# Substitutions in an antibody Fv against a bacterial DNA-binding protein

Target, a bacterial DNA-binding protein: MTTRIKPIRIPSDVSQLPLDYPFGNRVSESLEEYAKRQGMSIGAIKKRADRGQLPILQDGPGAPREVNLYALFLQARYQAERYVTMTLA

Starting Fv (H: marks heavy-chain and L: light-chain residues, numbered sequentially along each chain): VH: QVQLVQSGAEVKKPGASVKVSCKASGYTFDNQFMHWVRQAPGQGLEWMGWIQLDDGITNYAQKVQGRVTMTADTSTSTAYMDLRSLRSDDTAVYYCARDYLTIPMAVWGQGTTVTVSS VL: DIVMTQTPLSLSVTPGQPASISCKSSQSVVSLFGTDSLYWYLQKPGQPPQLLIYEVSDRASGVPDRFSGSGSGTDFTLKISRVEAEDVGIYYCMQSKLGRMTFGQGTKVEIK

Every structure and binding outcome here is a prediction from modeled complexes of target and binder, not a measurement.

## H:I57E and L:F33E

With H:I57E and L:F33E, the binder is predicted to grip the target worse than its parent, the starting design. In the parent, H:Ile57 in CDR-H2 rests against target Tyr83, and L:Phe33 in CDR-L1 against target Arg77. The variant cannot be placed reliably, but glutamate is probably a poor replacement for one or both nonpolar surfaces. Neither substitution is kept.

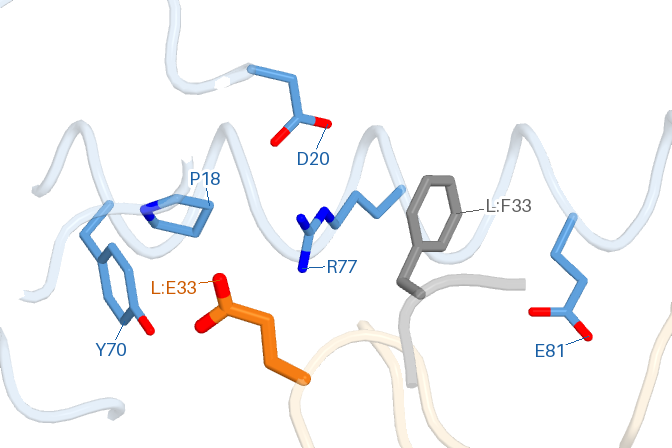
L:F33E is overlaid on the parent's pose near target Asp20, Arg77 and Glu81, with the old side chain gray, the new one orange and target residues blue. In every panel, a dashed line is a polar contact in that particular model; some don't hold up in repeat predictions, and the text doesn't count them.

## H:D55I and L:S31I

Following H:D55I and L:S31I, the target is expected to be bound worse than by the parent. H:Asp55 in CDR-H2 hydrogen-bonds to target Tyr83, while L:Ser31 in CDR-L1 only grazes target Glu81. An isoleucine side chain cannot make that hydrogen bond, a plausible cost, although the new contacts are uncertain. The parent stays.

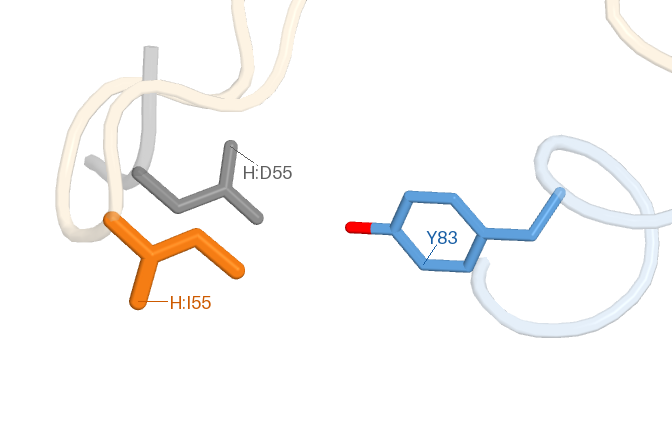
H:D55I is shown beside target Tyr83.

## H:L101P and H:T102F

H:L101P and H:T102F modify CDR-H3, and predicted affinity falls. In the parent, H:Leu101 contacts target Ile8, and H:Thr102 lies against target Leu74 and Tyr78. No dependable pose emerges for the variant. Proline may distort the loop, or phenylalanine may be too large for the threonine's place. Both are dropped.

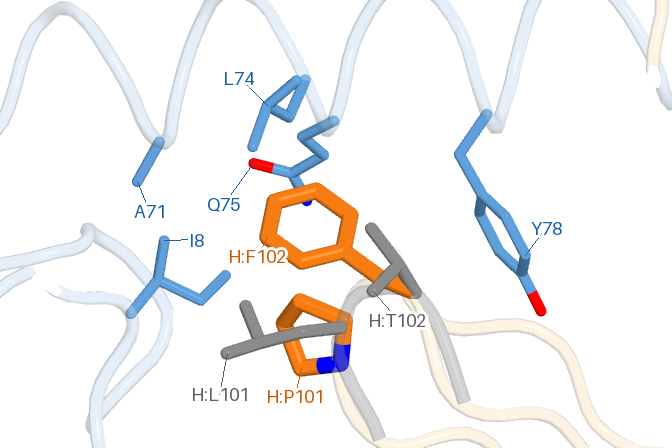
H:L101P and H:T102F are shown with target Ile8, Leu74, Gln75 and Tyr78.

## H:A106D and L:S31K

With H:A106D and L:S31K, the modeled grip on the target weakens. H:Ala106 in CDR-H3 only brushes target Thr3, as L:Ser31 does target Glu81. These marginal contacts do not explain the loss, and the variant's placement is unsettled. Any attraction between the new lysine and target Glu81 appears insufficient to carry the pair, which is discarded.

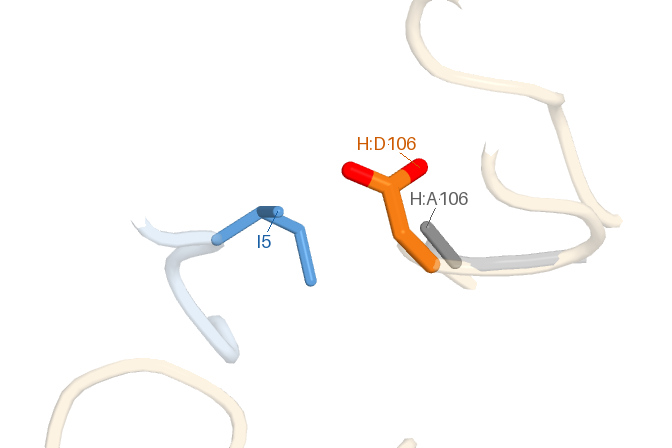
H:A106D is shown near target Ile5.

## H:H35D and H:W50D

Following H:H35D and H:W50D, the target is predicted to be bound about as well as by the parent. H:His35 in CDR-H1 scarcely reaches target Arg82, but H:Trp50 in CDR-H2 lies against target Arg82 and Tyr83. Acidic groups near the arginine might offset the loss of the ring, though there is no trustworthy pose to confirm this. The parent is retained.

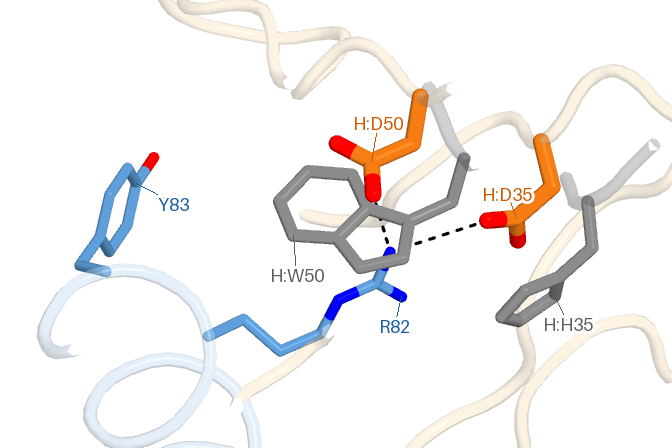
H:H35D and H:W50D are shown with target Arg82 and Tyr83.

## L:G99T

L:G99T alters CDR-L3, and computed affinity holds steady. L:Gly99 makes only glancing contact with target Glu81 and Arg82. The threonine's position is uncertain, but the result suggests that a small side chain at this edge brings little cost or benefit. Glycine stays.

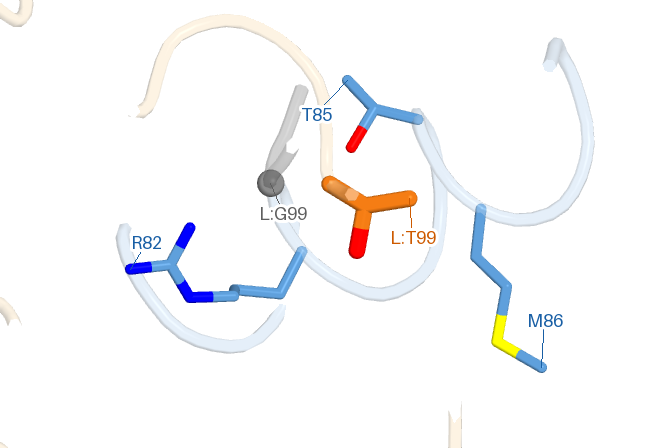
L:G99T is shown with target Arg82, Thr85 and Met86.

## H:F29Y and H:D99F

With H:F29Y and H:D99F, the binder is expected to hold the target less well. H:Phe29 in CDR-H1 sits against target Leu54 and Pro55. H:Asp99 in CDR-H3 touches and hydrogen-bonds to target Tyr78 and forms a salt bridge with target Arg82. The variant's geometry is unresolved, but phenylalanine can supply neither polar interaction, making H:D99F the likelier cause. The pair is not adopted.

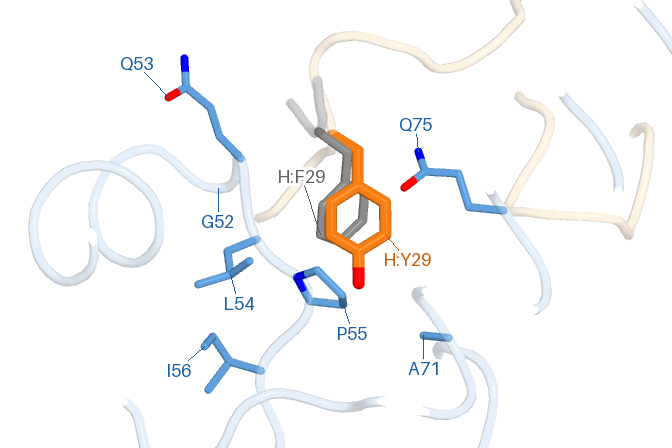
H:F29Y is shown with target Gly52, Gln53, Leu54 and Pro55.

## H:F29Y and H:D30E

Following H:F29Y and H:D30E in CDR-H1, the target is predicted to be bound better than by the parent. H:Tyr29 keeps the ring's contacts with target Leu54 and Pro55. Like the aspartate before it, H:Glu30 forms a salt bridge with target Arg48, touches target Gln53 and has a backbone-mediated hydrogen bond with target Gln75. It also gains a backbone-to-backbone hydrogen bond with target Gln53.

The longer acid may let the loop settle while preserving the salt bridge, although neither substitution is tested alone. This variant becomes the parent.

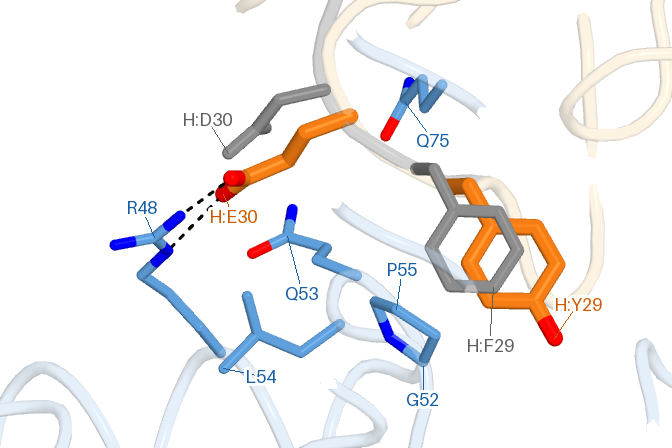
H:F29Y and H:D30E are shown with target Arg48, Gln53, Leu54, Pro55 and Gln75.

## H:N31P and L:F33N

H:N31P and L:F33N change the first CDR of each chain, and predicted affinity falls sharply. In the parent, H:Asn31 skims target Gln75 and Gln79, while L:Phe33 leans on target Arg77 and shares a backbone-mediated hydrogen bond with it. The variant has no reliable pose. Proline could strain the loop next to H:Glu30, and asparagine gives up an aromatic surface, so either may contribute. Neither is kept.

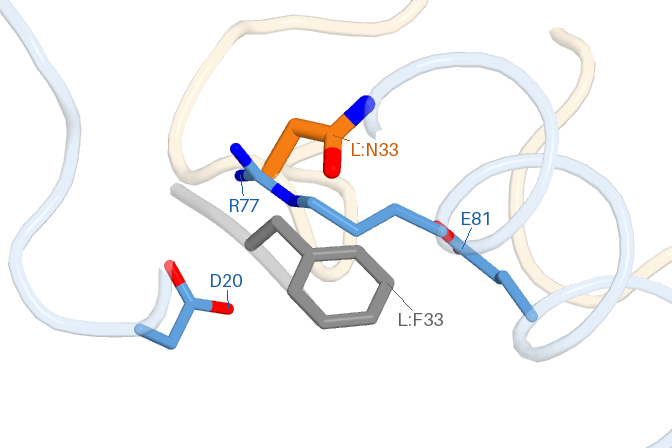
L:F33N is overlaid on the parent's pose near target Asp20, Arg77 and Glu81.

## H:D99V and H:P104F

With H:D99V and H:P104F in CDR-H3, the binder is predicted to grip the target far worse. Valine cannot reproduce the polar bonds from H:Asp99 to target Tyr78 and Arg82. H:Pro104 hardly touches those same residues, but its rigid ring may help shape the loop. Lost polar bonds and an altered loop are both plausible, though the new arrangement cannot be modeled with confidence. The parent stays.

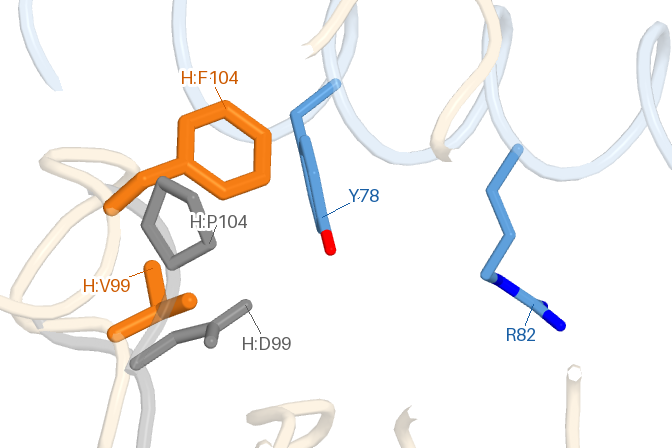
H:D99V and H:P104F are shown with target Tyr78 and Arg82.

## H:I103R

Following H:I103R, the target is expected to be bound less well than by the parent. H:Ile103 in CDR-H3 lightly touches target Ile5 and Tyr78. Where the arginine would sit is unclear, but a long, charged side chain probably suits these largely nonpolar neighbors poorly. Isoleucine is retained.

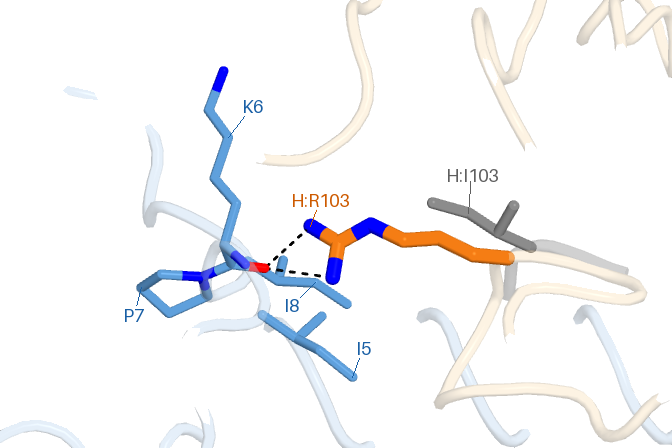
H:I103R is shown with target Ile5, Lys6, Pro7 and Ile8.

## H:Q32R

H:Q32R modifies CDR-H1, and modeled affinity stays about level. H:Gln32 just reaches target Gln75, whereas the arginine finds no consistent partner. Elsewhere, H:Glu30 loses its hydrogen bond with target Gln75, H:Trp50 its contact with target Met86, and L:Leu98 its contact with target Thr85. The unchanged outcome suggests that these contacts are not decisive. The substitution is not carried forward.

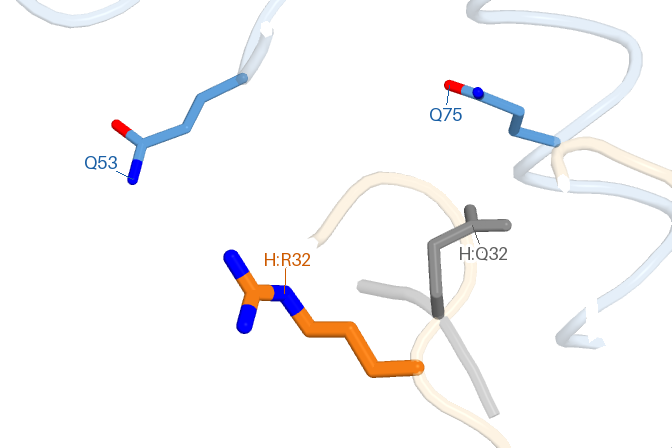
H:Q32R is shown with target Gln53 and Gln75.

## H:T58I

With H:T58I, the predicted grip is about the same. Threonine and isoleucine at this CDR-H2 position both make only faint contact with target Met86, so the added nonpolar surface apparently has little to bury itself against. The parent is unchanged.

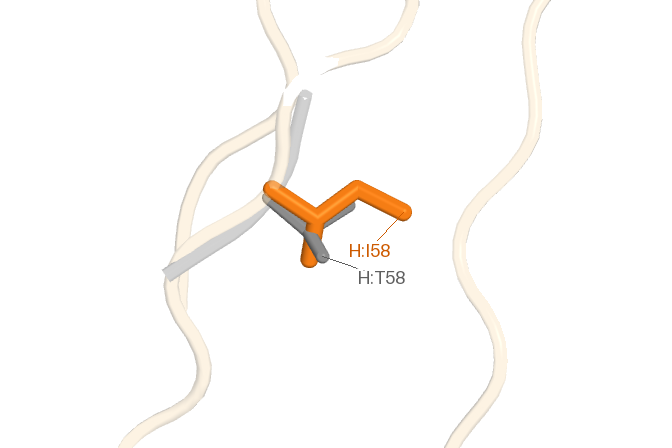
H:T58I is shown with no target residue close enough to be drawn.

## H:T102V

Following H:T102V, the target is predicted to be bound better than by the parent. Valine has nearly the shape of threonine, with a methyl in place of the hydroxyl. It keeps the contacts with target Leu74 and Tyr78 and also reaches target Gln75. Nearby in CDR-H3, H:Pro104 settles against target Tyr78, while L:Leu98 loses a backbone-mediated hydrogen bond with target Thr85.

The site seems to prefer a compact nonpolar group, perhaps because burying a hydroxyl without a partner is costly. This variant becomes the parent.

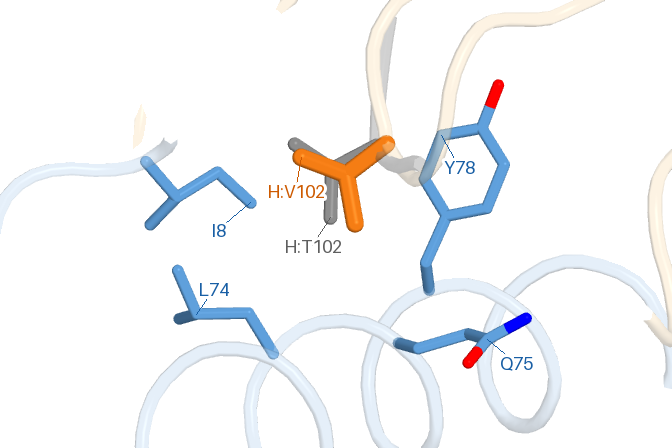
H:T102V is shown with target Ile8, Leu74, Gln75 and Tyr78.

## L:F33I

L:F33I alters CDR-L1, and computed affinity falls. Isoleucine still contacts target Arg77, but H:Pro104 loses its contact with target Tyr78, and L:Leu98 trades its backbone-mediated hydrogen bond with target Glu81 for one with target Thr85. Nonpolar character alone seems insufficient here. A flat ring may fit against arginine better, which also agrees with the earlier glutamate and asparagine variants. Phenylalanine stays.

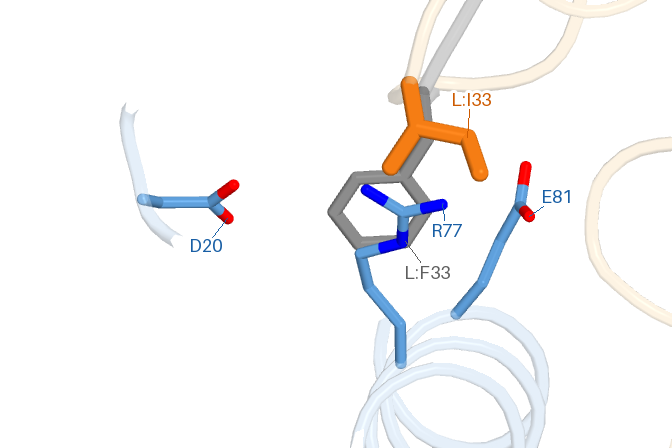
L:F33I is shown with target Asp20, Arg77 and Glu81.

## H:Q52H and H:L101F

With H:Q52H and H:L101F, the binder is predicted to grip the target far better. In CDR-H2, H:His52 only grazes target Gln79 and Tyr83, as the glutamine does. In CDR-H3, H:Leu101 contacts target Ile8 and Gln75, and H:Phe101 extends this to target Ala71 and Leu74. H:Ile103 and the framework residue L:Tyr54 now lie against target Ile5, while H:Ala106 loses that contact and H:Tyr27 loses its contact with target Gly52.

The contacts suggest that the larger ring fills a nonpolar patch between the target's N-terminal loop and its helix, but a contribution from H:Q52H cannot be excluded. Both substitutions are kept.

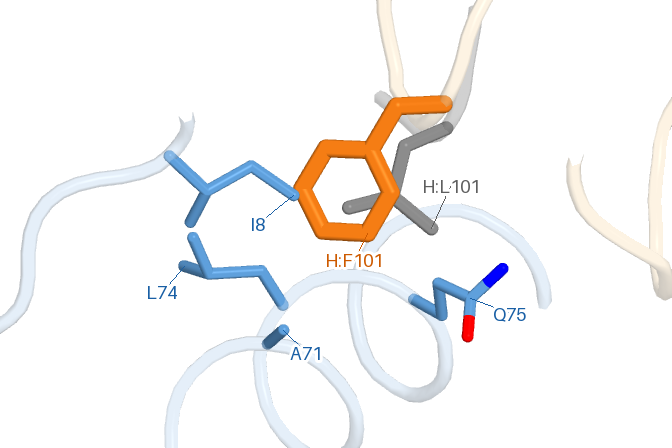
H:L101F is shown with target Ile8, Ala71, Leu74 and Gln75.

## H:F29Y, H:D30E, H:Q52H, H:L101F and H:T102V together

The best design carries these heavy-chain substitutions and the original light chain. It is predicted to bind far better than the starting design, with moderate confidence in the modeled interface.

Final sequence: VH: QVQLVQSGAEVKKPGASVKVSCKASGYTYENQFMHWVRQAPGQGLEWMGWIHLDDGITNYAQKVQGRVTMTADTSTSTAYMDLRSLRSDDTAVYYCARDYFVIPMAVWGQGTTVTVSS VL: DIVMTQTPLSLSVTPGQPASISCKSSQSVVSLFGTDSLYWYLQKPGQPPQLLIYEVSDRASGVPDRFSGSGSGTDFTLKISRVEAEDVGIYYCMQSKLGRMTFGQGTKVEIK

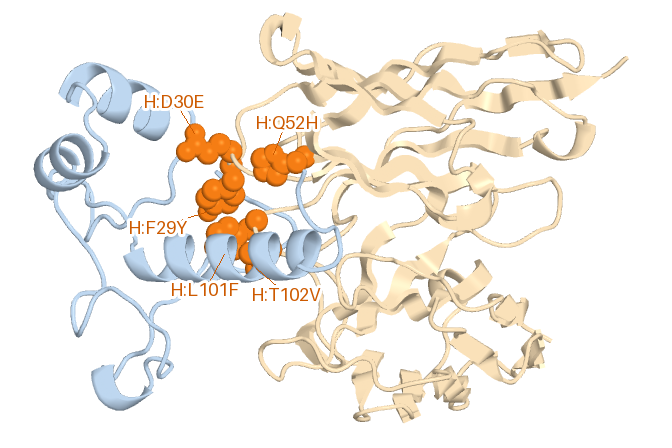
The whole final complex is shown with the target pale blue, the binder pale orange and the side chains that differ from the start as orange spheres.

## What this target wants from a binder

The predictions favor nonpolar CDR-H3 side chains against target Ile5 and Ile8 and the helical residues Ala71, Leu74 and Tyr78. Size appears to matter: the best design has a large ring at H:Phe101, a compact branched group at H:Val102 and an aliphatic chain at H:Ile103. Only the valine's benefit is shown in isolation.

Around this patch, the models favor acids at H:Glu30, paired with target Arg48, and H:Asp99, hydrogen-bonded to target Tyr78, although the latter's salt bridge to target Arg82 is absent from the final model. They also favor rings at H:Tyr29, against target Pro55, and L:Phe33, against target Arg77. H:Phe33, never varied, covers target Tyr78, Gln79, Arg82 and Tyr83, and the polar H:Asp55 and nonpolar H:Ile57 also meet target Tyr83.

The predictions argue most directly against replacing the ring of L:Phe33 or putting arginine in place of H:Ile103. Paired substitutions also caution against nonpolar replacements for H:Asp55 or H:Asp99, proline in place of H:Asn31 or H:Phe101, and a bulky ring in place of H:Val102. The substitutions tried at the peripheral H:Gln32, H:Thr58 and L:Gly99 bring no predicted gain.